The target is the BRCT domain of Drosophila melanogaster replication factor C subunit 1: GSPDCLSGLTFVVTGVLESMEREEAESVIKEYGGKVMTVVGKKLKYLVVGEEAGPKKLAVAEELNIPILSEDGLFDLIREKSGIAKQVKEE

The starting binder is a nanobody of 122 residues: AVQLQASGGGFVQPGGSLRLSCAASGFYIHLYNSGWFRQAPGKEREFVSAIKAFTGRTYYADSVKGRFTISRDNSKNTVYLQMNSLRAEDTATYYCAATSSSSLAEESFGYWGQGTQVTVSS

Computed backbone of the complex, before any changes:
Amino acid sequence: GSPDCLSGLTFVVTGVLESMEREEAESVIKEYGGKVMTVVGKKLKYLVVGEEAGPKKLAVAEELNIPILSEDGLFDLIREKSGIAKQVKEE
Amino acid sequence: AVQLQASGGGFVQPGGSLRLSCAASGFYIHLYNSGWFRQAPGKEREFVSAIKAFTGRTYYADSVKGRFTISRDNSKNTVYLQMNSLRAEDTATYYCAATSSSSLAEESFGYWGQGTQVTVSS
């Protein structure tokens, strides 16, 4: 893989994720070179949102135009930064 | 080019073992959910086993639990299916597949390899 593909990017994880615990998602982010933060502010690059995400964090992210990612969106970001196709047509 | 290439099939007697390999090229397999499906003649394709992207959690159809083991070697960009205690009903074409979707439903898989034939017969 590309262990530094998220280098320079900062993330907050909020809410309940579908396939993993919040701490597991944070570990994946760190494994690929990203930095996990606790506060949504101007320096935040992405907010990762699961079910029942904190309404204050969502509101601040919208006000500051911080991109919001689902769990699948986080995984897609890692795939994109590592190169390679997301999906191949069946033949 | 993005490819999945399944291999390792063959002819084996009941009780025997085979190891299937699914080599990925053009993408990093561990970033995708991947797994194995099989189709016997005249039957619909059915789920066999899967391994989740990132965490590596494994899933098995009830019919193969305890006999088959899925694994992944990221350095070789390959997913394996170790099949032990094979039975006649395991005879099928085995397909490896991958998906970017969090769902493991068959229709969610967009990457498919060519099949490899497994024949279990005395």
């Amino acid at each position: 893989g590309s262990p530094d593909c998220l280098s320079g990017l900062t993330f907050v994880v909020t809410g309940v994720l579908e396939s993993m615990e919040r701490e597991e998602a944070e570990s994946v982010i760190k494994e690929y070179g990203g930095k996990v933060m606790t506060v949504v502010g101007k320096k935040l690059k992405y907010l990762v949102v699961g079910e029942e995400a904190g309404p204050k964090k969502l509101a601040v992210a919208e006000e500051l135009n911080i991109p919001i990612l689902s769990e699948d969106g986080l995984f897609d970001l890692i795939r994109e930064k590592s190169g390679i196709a997301k999906q191949v047509k069946e033949e | 080019a993005v490819q999945l290439q399944a291999s390792g099939g063959g002819f084996v007697q009941p009780g025997g073992s085979l190891r299937l390999s699914c080599a990925a090229s053009g993408f990093y397999i561990h970033l995708y959910n991947s797994g194995w499906f099989r189709q016997a003649p005249g039957k619909e394709r059915e789920f066999v086993s899967a391994i989740k992207a990132f965490t590596g959690r494994t899933y098995y159809a009830d019919s193969v639990k305890g006999r088959f083991t899925i694994s992944r070697d990221n350095s070789k960009n390959t997913v394996y299916l170790q099949m032990n205690s094979l039975r006649a009903e395991d005879t099928a074409t085995y397909y490896c597949a991958a998906t970017s979707s969090s769902s493991l439903a068959e229709e969610s898989f967009g990457y498919w390899g060519q099949g490899t034939q497994v024949t279990v017969s005395s």

The site spans helices and loops. The binder's CDR2 loop sets Phe54 against a hydrophobic patch of target Val28, Tyr32, Phe75 and Ile78. CDR1 lies against target Tyr32, Arg79, Ser82 and Ile84, while CDR3 reaches target Glu18, Arg79 and the C-terminal tail. Numbering is sequential along each chain, not by an antibody scheme. All structures and outcomes here come from computation, not laboratory measurement.

Step 1 changes phenylalanine 54 to tryptophan, threonine 99 to serine and glycine 110 to arginine. What this does to predicted binding is reduce it. The variant cannot be placed reliably on the target, so its contacts are unknown. Tryptophan may be too large for the hydrophobic patch, but the two CDR3 changes could also be responsible. The starting sequence remains the working design.

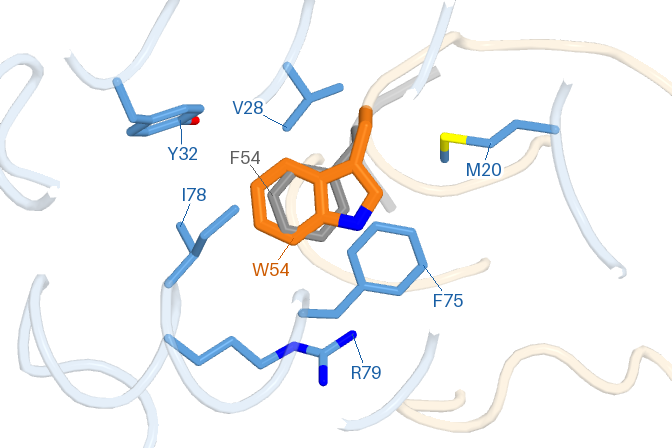
Phenylalanine 54 to tryptophan, with the old side chain gray, the new one orange, and target residues including Val28, Tyr32, Phe75 and Ile78 blue. These views use one predicted model apiece and draw its polar contacts as dashes; only those that persist from model to model count as bonds in the text.

In step 2, the binder bearing histidine 30 to glutamine and tyrosine 32 to phenylalanine is predicted to far outperform the working design. In CDR1, Gln30 gives up histidine's hydrogen bond to target Tyr32 and only grazes the target. Phe32, lacking a hydroxyl, loses a bond to the backbone of target Ala85, but stays against Arg79 and adds Val88. Binder Tyr28 and Leu31 gain packing on target Pro3 and Ile78, respectively. Better nonpolar packing may outweigh the lost bonds, though neither change can take the credit alone. Both carry forward.

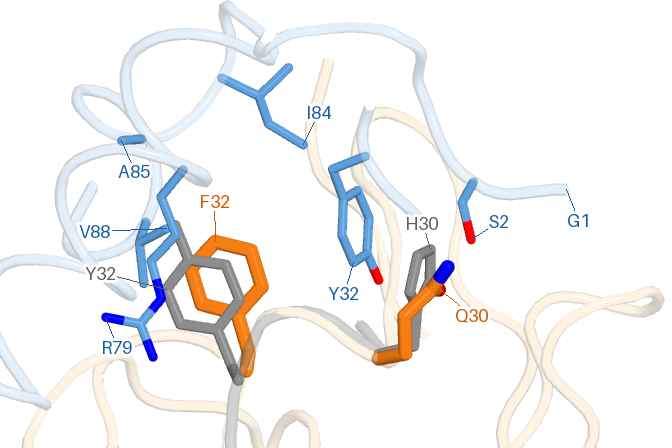
Tyrosine 32 to phenylalanine and histidine 30 to glutamine, near target Ser2, Tyr32, Arg79, Ala85 and Val88.

If we introduce glutamine 30 to serine and serine 100 to aspartate in step 3, we see looser predicted binding. Ser30 hydrogen bonds to target Tyr32, and Asp100 in CDR3 keeps serine's contact with target Arg79 while adding bonds to Gln87. These gains do not explain the loss, although stripping water from a carboxylate can cost more than new bonds repay. Neither change is kept.

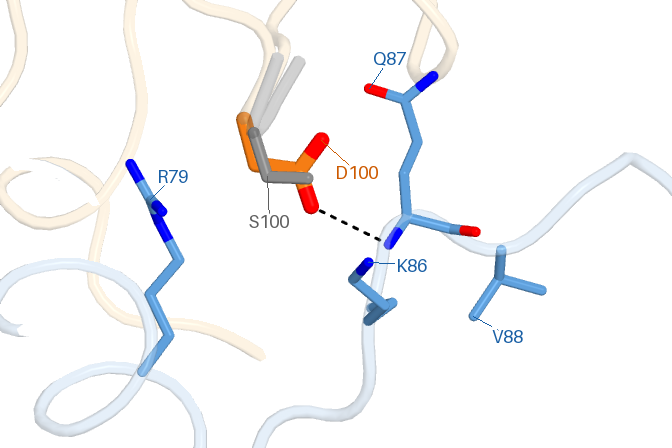
Serine 100 to aspartate, beside target Arg79, Lys86, Gln87 and Val88.

Engineered into the working design in step 4, serine 100 to tyrosine and serine 102 to aspartate loosen modelled binding. Tyr100 rests on target Arg79 as serine does. Ser102 only brushes target Asp72, and aspartate there brings two negative charges together, a plausible source of repulsion. Binder Phe54 also loses contact with target Val28. The pair is dropped.

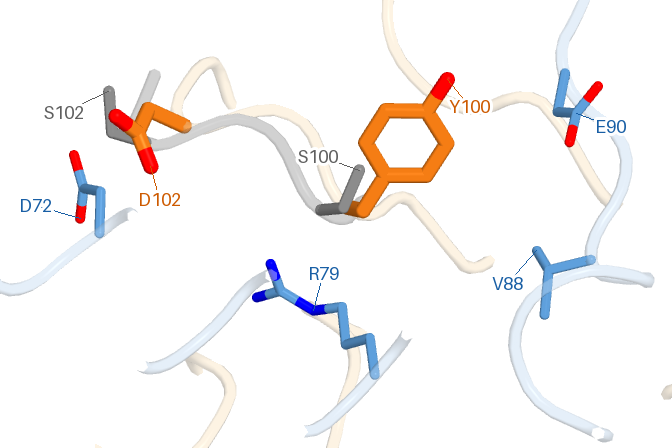
Serine 100 to tyrosine and serine 102 to aspartate, with target Asp72, Arg79, Val88 and Glu90.

Step 5 changes phenylalanine 27 to leucine, serine 102 to asparagine and tyrosine 111 to aspartate, and the outcome for predicted engagement is a loss. Position 27 shifts from target Ile84 to Lys86, and Asn102 hydrogen bonds to target Asp72. In CDR3, Asp111 trades tyrosine's packing and backbone bonds along the target tail, from Gln87 to Glu90, for a salt bridge to Lys86. That may be a poor exchange, and binder Leu31 also leaves target Ile78. The working design stands.

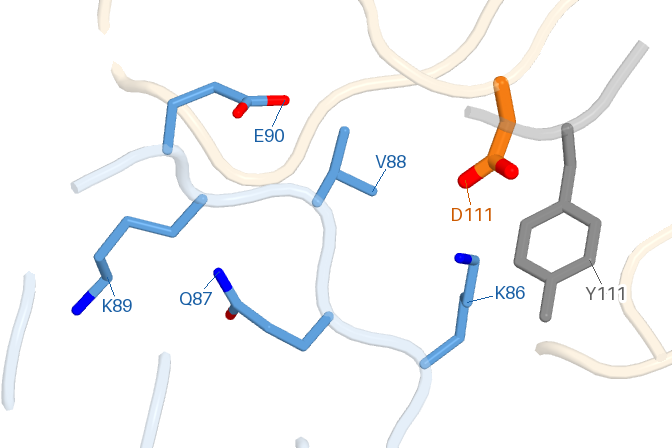
Tyrosine 111 to aspartate, alongside target Lys86 through Glu90.

In step 6, changing leucine 31 to valine, serine 102 to lysine and serine 108 to tyrosine yields a binder expected to grip more firmly. Val31 no longer reaches target Ile78 but preserves the contacts with Tyr32 and Arg79. Lys102 forms salt bridges to target Glu18 and Asp72, while position 108 has no lasting contact before or after. Binder Gln30 gains hydrogen bonds to target Ser2 and Tyr32. Charge pairing is an appealing explanation, though this step does not isolate it. All three changes join the working design.

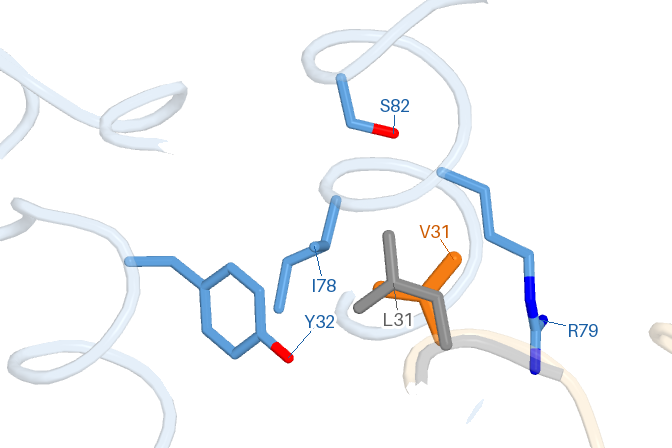
Leucine 31 to valine, among target Tyr32, Ile78, Arg79 and Ser82.

Step 7 changes serine 34 to alanine, and what this does to computed binding is improve it. Neither side chain at this CDR1 position holds a contact with the target, so the effect appears indirect. Alanine may sit better within the nanobody and help position its loops, and binder Lys102 does now pack against target Asp72. Ala34 is kept.

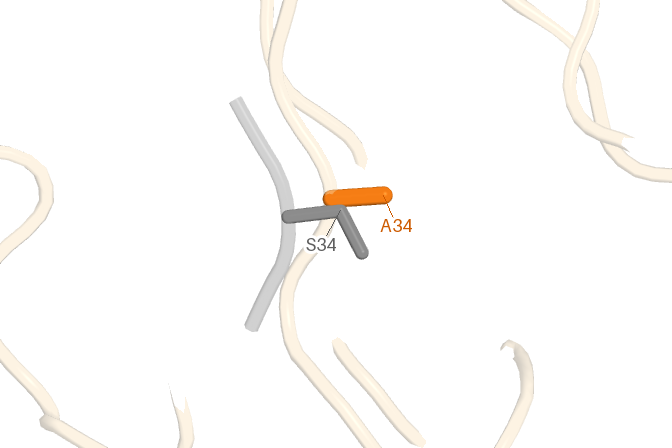
Serine 34 to alanine, with no target residue close enough to draw.

In step 8, the binder bearing serine 100 to glutamate, tyrosine 108 to tryptophan and tyrosine 111 to glutamine is predicted to underperform the working design. Glu100 gains a salt bridge to target Arg79 but sits near Asp76, whose charge may cancel the benefit. Tyr108 by now rests on target Glu91, whereas tryptophan lies on Lys89. Gln111 replaces tyrosine's packing and hydrogen bond at target Gln87 with a bond between its backbone and that of Val88. Any of these could contribute, and none is retained.

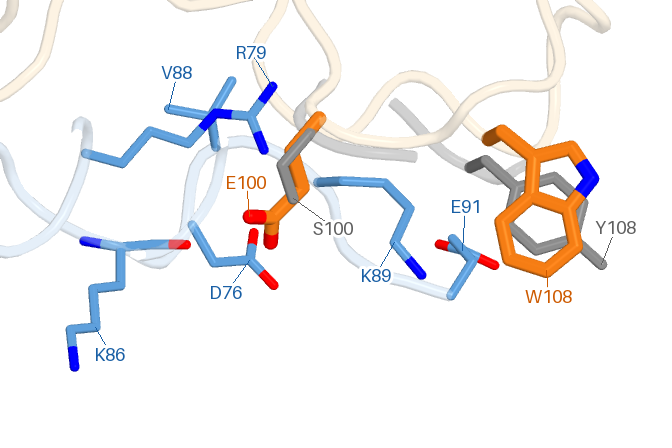
Serine 100 to glutamate and tyrosine 108 to tryptophan, near target Asp76, Arg79, Lys89 and Glu91.

If we introduce phenylalanine 27 to leucine alone in step 9, we see essentially steady predicted binding. Both side chains lie against target Ile84, suggesting that this contact does not need an aromatic ring. It also hints that the loss in step 5 comes from the other changes, although the surrounding design differs. Phe27 stays.

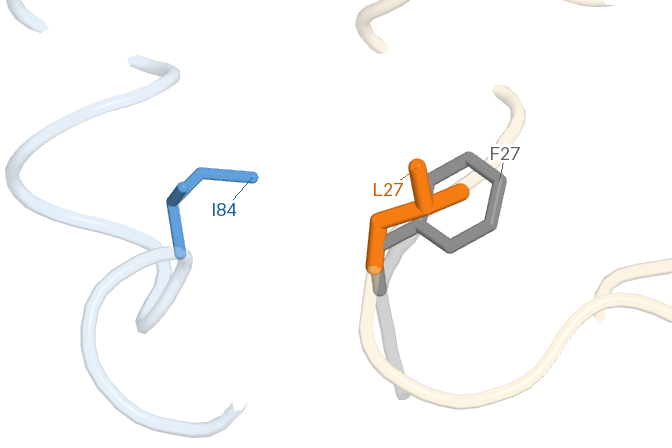
Phenylalanine 27 to leucine, next to target Ile84.

Built into the working design in step 10, phenylalanine 54 to tyrosine and serine 101 to asparagine loosen predicted binding. Tyr54 still covers the hydrophobic patch and adds a hydrogen bond to the backbone of target Phe75. Position 101 has no stable contact either way. Elsewhere, binder Lys102 and Tyr111 lose their packing on target Asp72 and Gln87, so accommodating either change may disturb CDR3. Both are discarded.

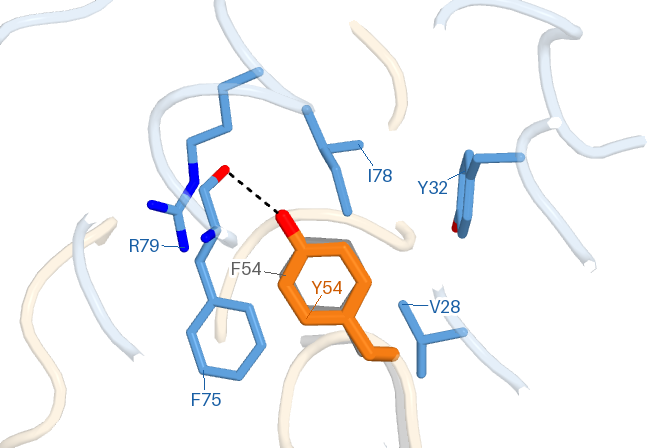
Phenylalanine 54 to tyrosine, among target Val28, Tyr32, Phe75, Ile78 and Arg79.

In step 11, the outcome of serine 100 to arginine is a large loss in predicted engagement. Serine sits against target Arg79, while the variant finds no dependable binding arrangement. A long, positive side chain could both crowd and repel that arginine. Since variants carrying aspartate, tyrosine and glutamate here also fall behind, limited room is a reasonable shared explanation. Ser100 remains.

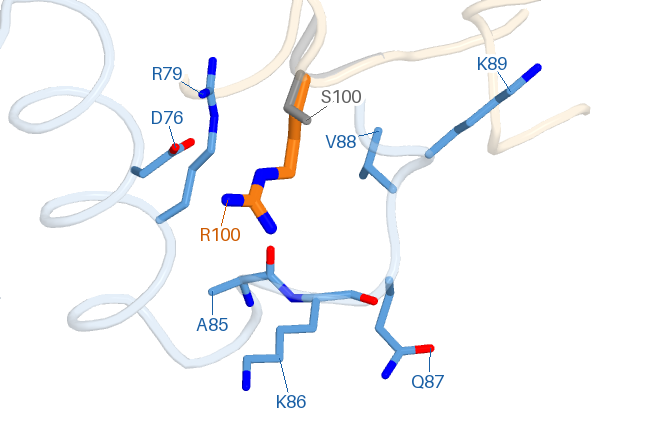
Serine 100 to arginine, laid onto the earlier design's pose near target Asp76, Arg79 and Gln87.

In step 12, changing glutamine 30 to glutamate, valine 31 to isoleucine and glycine 110 to aspartate yields a binder expected to grip far less firmly. Glu30 keeps the bonds to target Ser2 and Tyr32 but brings its charge near Glu31. Ile31 makes the same contacts as valine, and Asp110 loses glycine's glancing touch on target Lys89.

Binder Ser100 gains a backbone bond to target Arg79, but packing on target Ser82 and Asp72 disappears, as does a backbone bond between framework Asn74 and target Gly1. Repulsion at position 30 may contribute to this wider disturbance. All three changes are set aside.

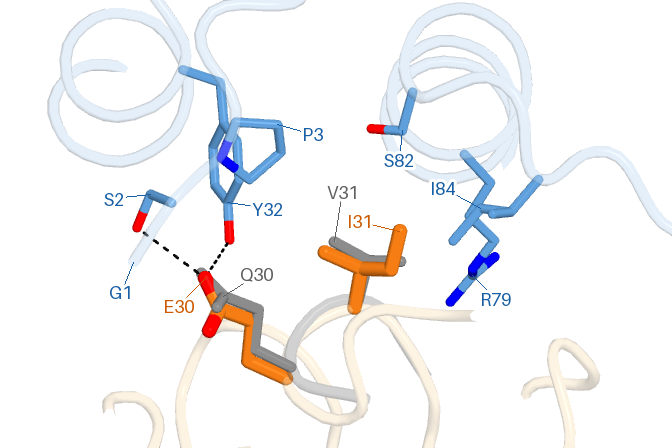
Valine 31 to isoleucine and glutamine 30 to glutamate, near target Ser2, Tyr32, Arg79 and Ser82.

Step 13 changes phenylalanine 54 to valine, serine 101 to tyrosine and lysine 102 to tyrosine. What this does to modelled binding is reduce it sharply. No trustworthy complex emerges, so only the old contacts offer clues. Valine probably covers less of the hydrophobic patch, and tyrosine cannot replace lysine's salt bridges. Ser101 has no regular contact to lose. The working design is unchanged.

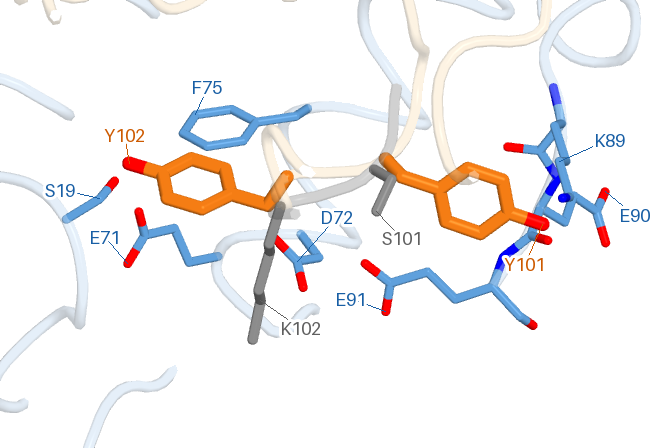
Lysine 102 to tyrosine and serine 101 to tyrosine, laid onto the earlier design's pose near target Glu71, Asp72 and Phe75.

In step 14, the binder bearing only lysine 102 to tyrosine is predicted to fall far short of the working design. Lysine packs against target Glu18 and Asp72 and pairs with both charges, whereas tyrosine finds no lasting partner. This isolates position 102 and supports the idea that these acidic residues favor a positive side chain. Lys102 stays.

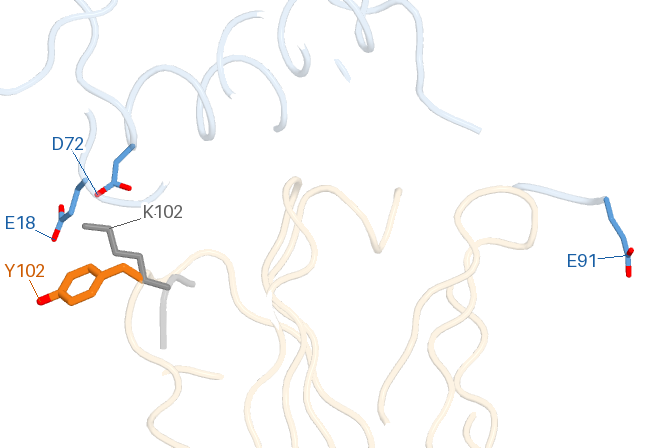
Lysine 102 to tyrosine, with target Glu18, Asp72 and Glu91.

If we introduce glutamine 30 to leucine and phenylalanine 32 to glutamine in step 15, we see much looser predicted binding. The variant's placement is too uncertain to read contacts from. Leucine cannot make glutamine's side-chain bonds to target Ser2 and Tyr32, and Gln32 removes the ring that now rests on target Arg79 and Ile84. Swapping polar and nonpolar character may hurt at either position, and neither change is adopted.

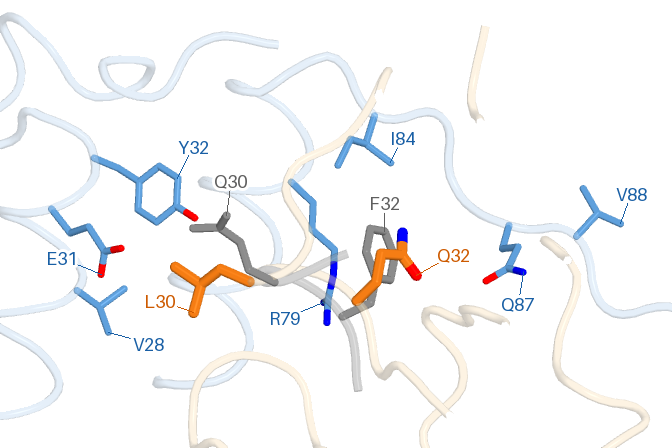
Glutamine 30 to leucine and phenylalanine 32 to glutamine, near target Glu31, Tyr32, Arg79 and Ile84.

Engineered into the working design in step 16, phenylalanine 54 to leucine, threonine 55 to tyrosine and tyrosine 108 to alanine greatly loosen computed binding. The original residues touch the target's hydrophobic patch, Met20 and Glu91, respectively, and the variant has no convincing bound position. Lost aromatic surface or extra bulk at position 55 could be responsible. These changes are left out.

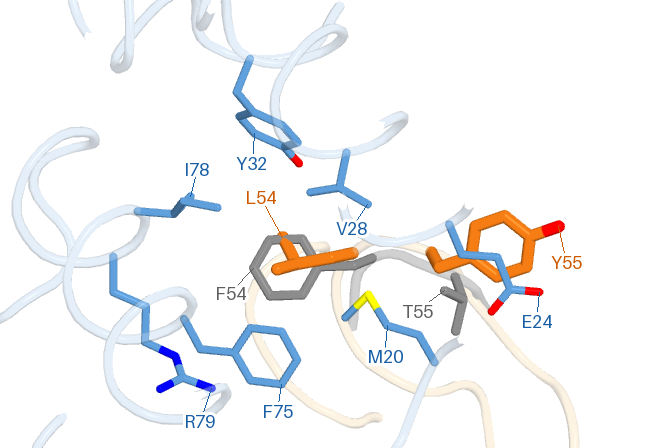
Phenylalanine 54 to leucine and threonine 55 to tyrosine, near target Met20, Glu24, Val28, Tyr32 and Phe75.

The best design overall is the one from step 7, carrying Gln30, Val31, Phe32, Ala34, Lys102 and Tyr108. It is predicted to bind far better than the start, with moderate confidence in the modelled interface.

Its sequence is: AVQLQASGGGFVQPGGSLRLSCAASGFYIQVFNAGWFRQAPGKEREFVSAIKAFTGRTYYADSVKGRFTISRDNSKNTVYLQMNSLRAEDTATYYCAATSSKSLAEEYFGYWGQGTQVTVSS

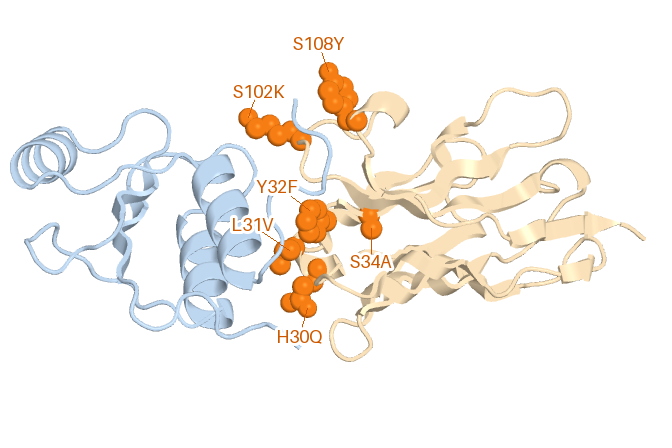
The whole final complex, with the target pale blue, the binder pale orange and side chains that differ from the start as orange spheres.

Against this target, the predictions favor a positive side chain at binder position 102, where lysine meets target Glu18 and Asp72, and a small one at 100, against target Arg79. They also prefer alanine to serine at 34, away from the contacts. Single changes support each of these preferences.

Evidence from combined changes favors phenylalanine at 54 on the hydrophobic patch and tyrosine at 111 along the target tail. In CDR1, it points to neutral, hydrogen-bonding glutamine at 30, compact valine at 31 and phenylalanine at 32, gathered around target Tyr32 and Arg79. Position 27 accepts either phenylalanine or leucine.

The predictions argue against bulk or charge at 100, against replacing the rings at 54 and 111, and against acidic side chains near target Glu31, Asp72 or Asp76. They tend to favor keeping existing packing over trading it for an extra hydrogen bond.